Engineer: The site on this bacterial phosphate ABC transporter substrate-binding protein mixes greasy methionines and aromatic rings with positively charged arginines and lysine. How does a small binder cover the nonpolar parts while accommodating the charges?

The target sequence is: MFRYTLIVLLLLGARAAIAQDNIWVVANVSESSLAFTKADVRTLFMNNSYTQGMGLHPVAMAPGNRLRSIFNAKIITLPESRIQSYWAQMRFSGRMTPPKEFDTLEAMLAYISNNKGAVGYIPAETELPEHLTVIYESL

The starting design, a 64-residue minibinder, is: DPEEEYERTMREFDRLFDENFALFKRGLALSGEEEIERVREEFRRRSDVLHEAMMAFLDAADKQ

Analyst: It lays two helices across the site, with hydrophobic side chains against the nonpolar patches and aspartates facing the charges. All structures and binding effects here come from prediction, not from laboratory measurement.

Engineer: In the binder's first helix, F13 rests against the target's R82. What does F13E do?

Analyst: It comes out behind the starting design in the prediction. The glutamate forms a salt bridge with R82, but the binder's D14 already pairs with that arginine, so another acid probably adds too little to pay for losing the ring.

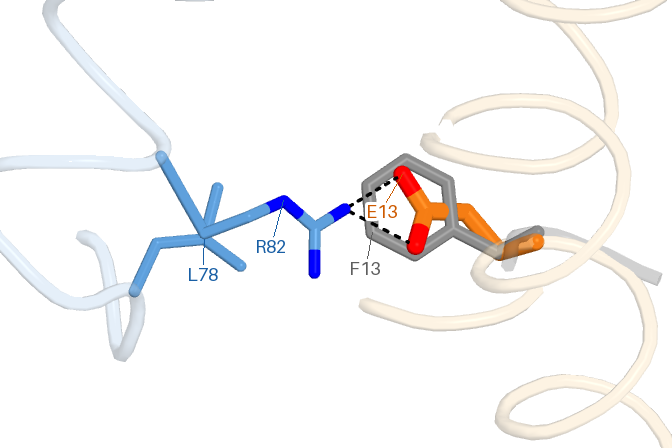
F13E near the target's L78 and R82, with the old side chain in gray, the new one in orange and target residues in blue. Here and below, any dashes link polar atoms that lie close in one sampled model; a bond that most other predictions lack is treated as absent in the text.

Engineer: In the second helix, the binder's M54 lies against the target's M46, L78 and Y86. What about M54E?

Analyst: The prediction puts it far behind, and the binder has no reliable placement. This patch is largely nonpolar, so a carboxylate would likely give up its water without finding a compensating charge.

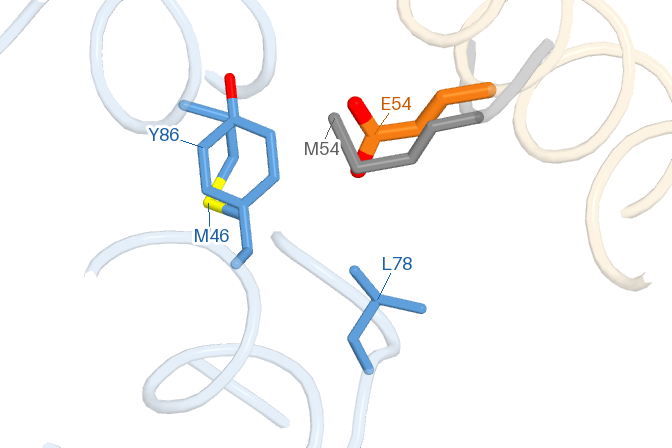
M54E beside the target's M46, L78 and Y86.

Engineer: The binder's R40 touches the target's F92 and hydrogen-bonds to its backbone. How does R40K fare?

Analyst: It comes out behind in the prediction. Lysine makes no lasting contact with the target. The binder's F24 and V39 also lose contacts, though its F17, F57 and L58 gain some. Charge alone seems unable to replace arginine's reach and flat, hydrogen-bonding tip.

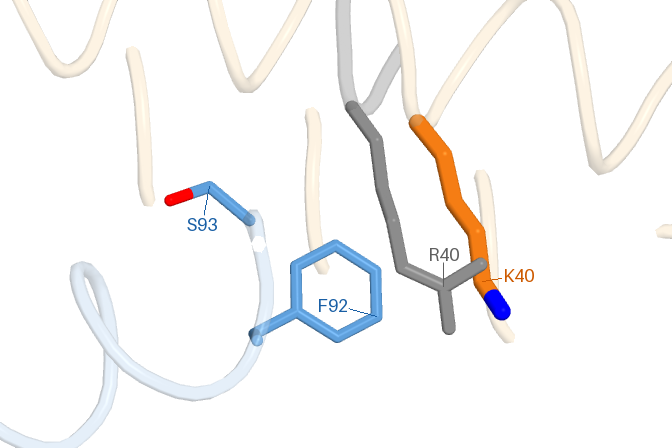
R40K with the target's F92 and S93.

Engineer: Near the binder's C-terminus, D62 leans on the target's K38 and forms salt bridges with K38 and R42. And D62L?

Analyst: That variant falls far behind in the prediction, with no trustworthy pose. Leucine cannot pair with either positive charge, which plausibly removes an anchor for this end of the helix.

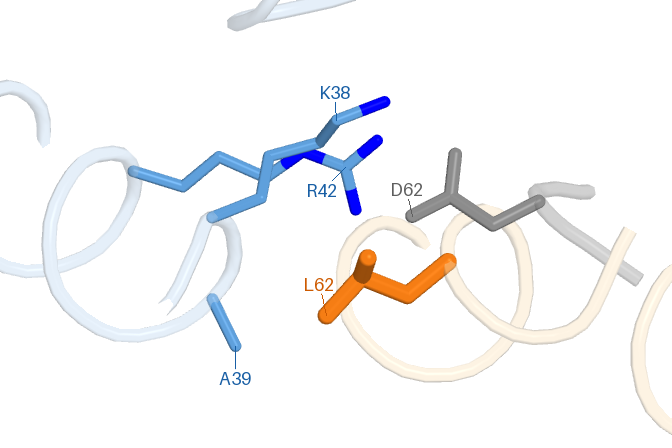
D62L near the target's K38, A39 and R42.

Engineer: The binder's F24 sits against the target's A88, Q89 and F92. What happens with F24I?

Analyst: It comes out behind in the prediction, and the binding arrangement is uncertain. Isoleucine is hydrophobic too, but it is shorter and branches next to the backbone, so it may not reach across this surface.

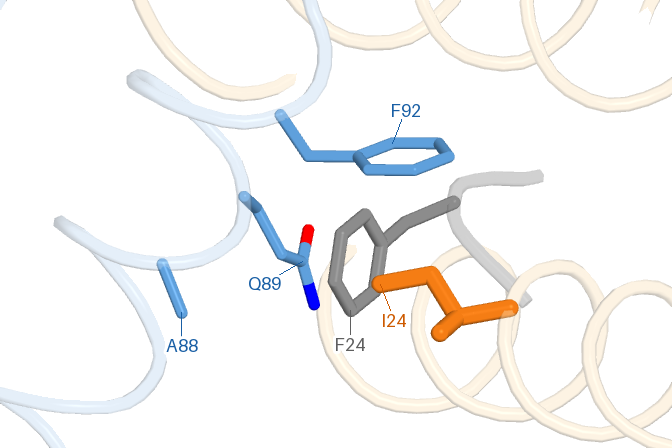
F24I facing the target's A88, Q89 and F92.

Engineer: The binder's L58 contacts the target's R42 and L78. Where does L58D land?

Analyst: Far behind in the prediction, without a dependable pose. Although the arginine is close, leucine probably serves to cover its carbon stem and the target's L78, which a short, charged aspartate would do poorly.

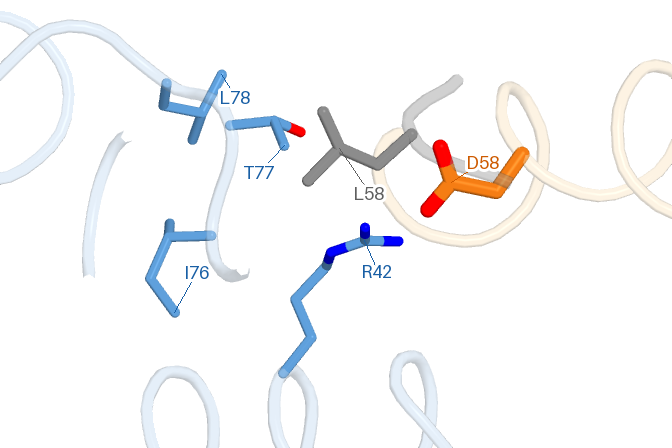
L58D, with the variant overlaid on the earlier design's pose, near the target's R42, I76, T77 and L78.

Engineer: Back at the binder's F24, against the target's A88, Q89 and F92, what does F24Y do?

Analyst: It comes out ahead in the prediction and becomes the best design so far. Tyrosine touches the same residues, so the contacts do not explain the gain. It does preserve the reach that isoleucine lacks.

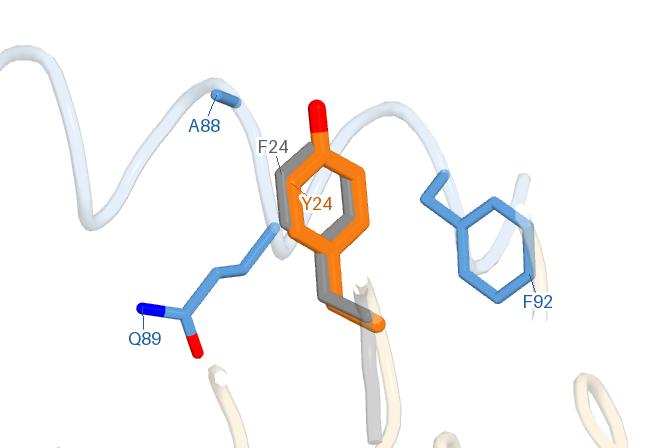
F24Y alongside the target's A88, Q89 and F92.

Engineer: With Y24 carried forward, what about R40L, replacing the binder arginine that touches and hydrogen-bonds to the target's F92?

Analyst: The prediction leaves it far behind the best design so far. Leucine has no stable contact with the target, and the binder shifts. Its F21 and Y24 lose the target's Q89, which its N20 and L50 touch instead. Arginine's backbone hydrogen bond may help hold the helices in register.

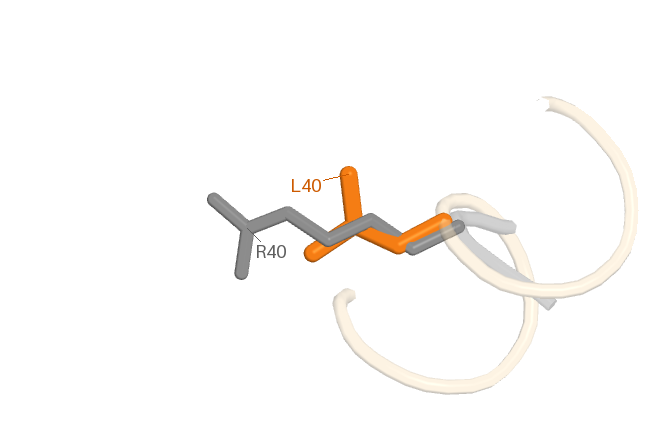
R40L, with the earlier binder overlaid on the variant's pose and no target residue near enough to be drawn.

Engineer: The binder's F21 rests on the target's Q89. How does F21L compare?

Analyst: It comes out about level in the prediction, so F21 stays. Leucine only grazes the target's S85 and Q89, suggesting that the ring's contact contributes little.

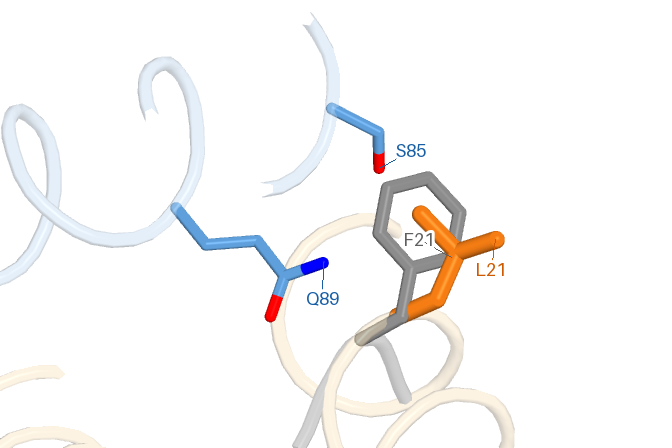
F21L near the target's S85 and Q89.

Engineer: And R40I, again in place of the binder arginine bonded to the backbone of the target's F92?

Analyst: This one comes out far behind in the prediction, and no pose is convincing. Like leucine, isoleucine is short and has no side-chain hydrogen-bond donor. Lysine retains a donor and some length, which may be why its setback is smaller.

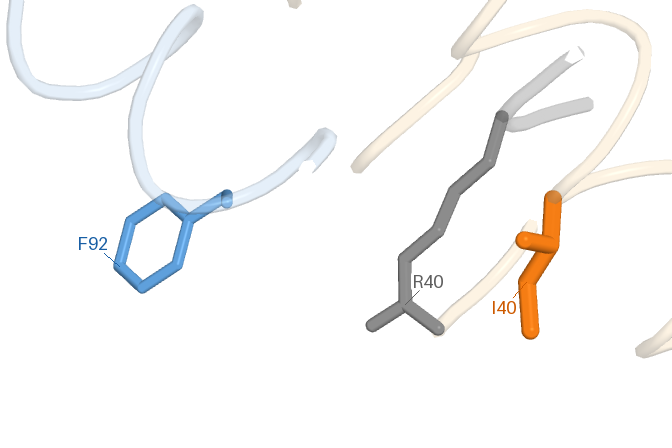
R40I with the target's F92.

Engineer: One turn along, the binder's R44 hydrogen-bonds to the backbone of the target's S93 and lies against R95. What does R44K give?

Analyst: A variant that comes out behind in the prediction. Lysine just brushes S93, and the binder's M55 loses contact with the target's R42. Here too, arginine's longer reach seems better suited to an exposed backbone carbonyl.

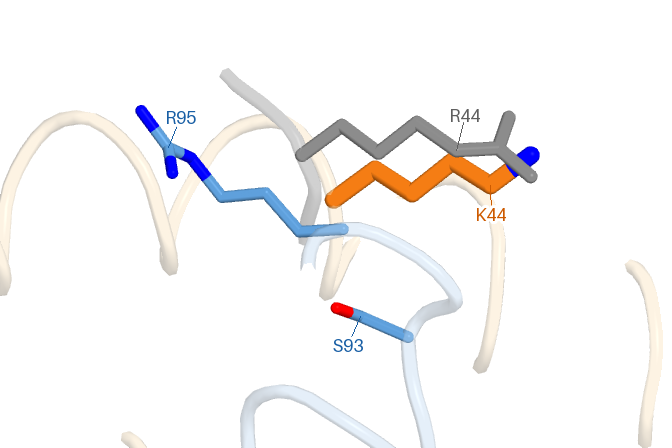
R44K beside the target's S93 and R95.

Engineer: In the best design so far, the binder's F13 only skims the target's L78 and R82. What about F13H?

Analyst: It comes out behind in the prediction, even though histidine hydrogen-bonds to R82. As with glutamate, a new polar contact does not make up for the phenyl ring. That ring may help support the binder's own helices, though the target contacts cannot show this.

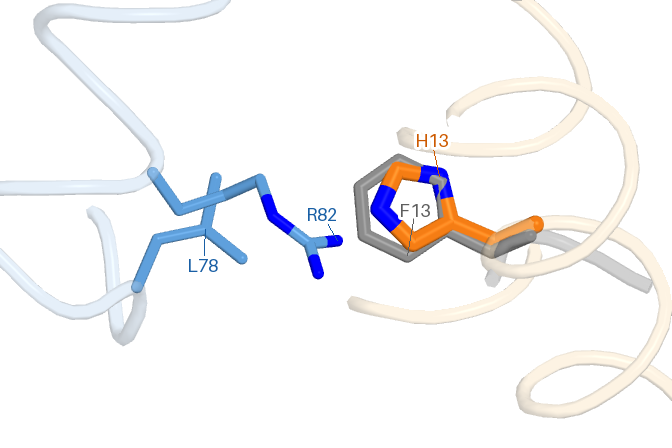
F13H near the target's L78 and R82.

Engineer: The binder's M55 touches the target's R42 and T43. How does M55F do?

Analyst: The prediction puts it ahead, making it the best design so far. The ring lies against the target's T43, M46 and N47. The binder's H51 trades close contact with N47 for the target's Y86 and M96, while the binder's M54 loses the target's L78. A broad, rigid side chain probably covers this patch more fully.

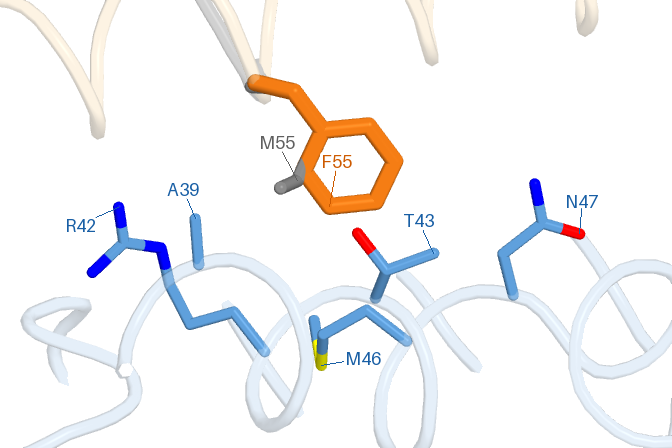
M55F among the target's A39, R42, T43, M46 and N47.

Engineer: Now with Y24 and F55, the binder's F43 contacts the target's Q89, M90, F92 and S93. What happens with F43L?

Analyst: It comes out far ahead in the prediction and is carried forward. Leucine touches only F92 and S93. The binder's L28 now reaches the target's F92 while its V39 lets go, its R40 gains the target's S93, and its F21 moves from the target's Q89 to S85. The smaller side chain may let the helices settle more comfortably, although these changes do not clearly account for so large a gain.

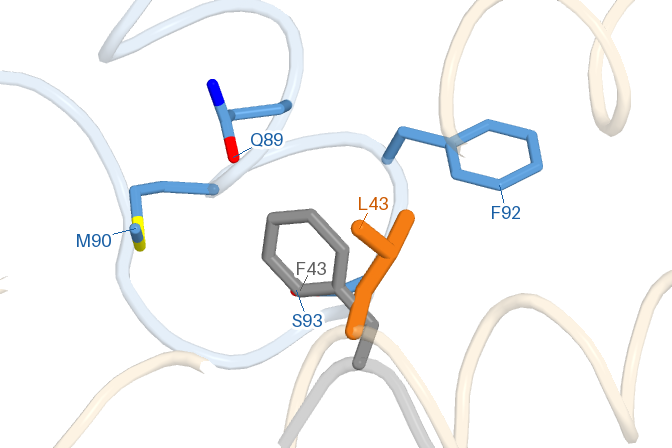
F43L with the target's Q89, M90, F92 and S93.

Engineer: In that design, the binder's H51 touches the target's N47, Y86 and M96, and hydrogen-bonds to Y86. What about H51I?

Analyst: It comes out ahead in the prediction and takes over as the best design so far. Isoleucine gives up the hydrogen bond but keeps those neighbours and adds the target's M90, while the binder's M54 regains the target's L78. The binder's S47 loses a hydrogen bond to the target's R95, and its D62 sits less snugly against the target's K38. Nonpolar filling between the methionines apparently outweighs those losses.

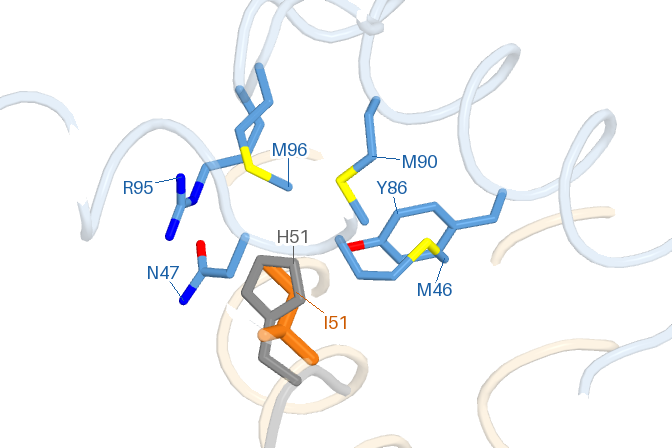
H51I amid the target's M46, N47, Y86, M90, R95 and M96.

Engineer: With I51 in place, the binder's D62 still forms salt bridges with the target's K38 and R42. What does D62E change?

Analyst: The prediction has it roughly even, so D62 remains. Glutamate keeps the salt bridges and also rests against K38. Taken with the leucine variant, this suggests that negative charge matters more here than exact length.

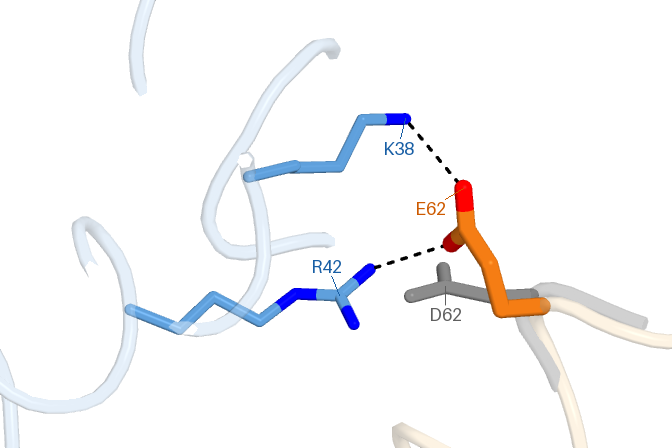
D62E facing the target's K38 and R42.

Engineer: The binder's Y24 lies against the target's A88, Q89 and F92. How does Y24M fare?

Analyst: It comes out neither ahead nor behind in the prediction, and Y24 is kept. Methionine reaches the same residues. The binder's F21 regains the target's Q89, and its V39 replaces its I36 against the target's F92. A ring therefore seems optional, provided the side chain is long and largely nonpolar.

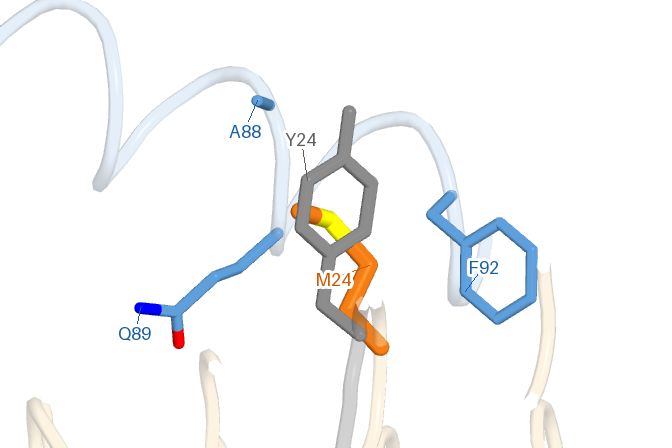
Y24M against the target's A88, Q89 and F92.

Engineer: Which design is best overall?

Analyst: The one carrying F24Y, F43L, H51I and M55F. It comes out far ahead of the start in the prediction, with a confidently modelled interface.

Its sequence is: DPEEEYERTMREFDRLFDENFALYKRGLALSGEEEIERVREELRRRSDVLIEAMFAFLDAADKQ

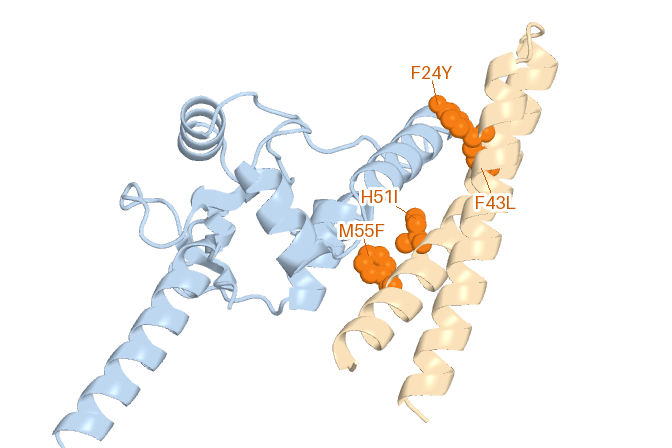
The whole final complex, with the target in pale blue, the binder in pale orange and the side chains that differ from the start as orange spheres.

Engineer: So what does this target want from a binder?

Analyst: The predictions favor a hydrophobic strip at binder positions 51, 54, 55 and 58, covering the target's M46, L78, Y86, M90 and M96. Isoleucine suits 51 and phenylalanine suits 55, while acids at 54 or 58 are to be avoided. Around the target's F92, they favor leucine over phenylalanine at binder position 43, and tyrosine or methionine at 24 rather than isoleucine.

At one end of the interface, they favor arginines at binder positions 40 and 44, bonding to the backbone of the target's F92 and S93. Lysine falls short at both, and aliphatic residues do worse still at 40. At the other end, they favor either acid at binder position 62, facing the target's K38 and R42, over leucine. The binder's D14, D48 and D59 also form modelled salt bridges, and its F17 covers the target's Y86, but no variant tests them. Binder position 21 tolerates leucine, whereas 13 is predicted to do better keeping phenylalanine than trading it for a polar contact with the target's R82.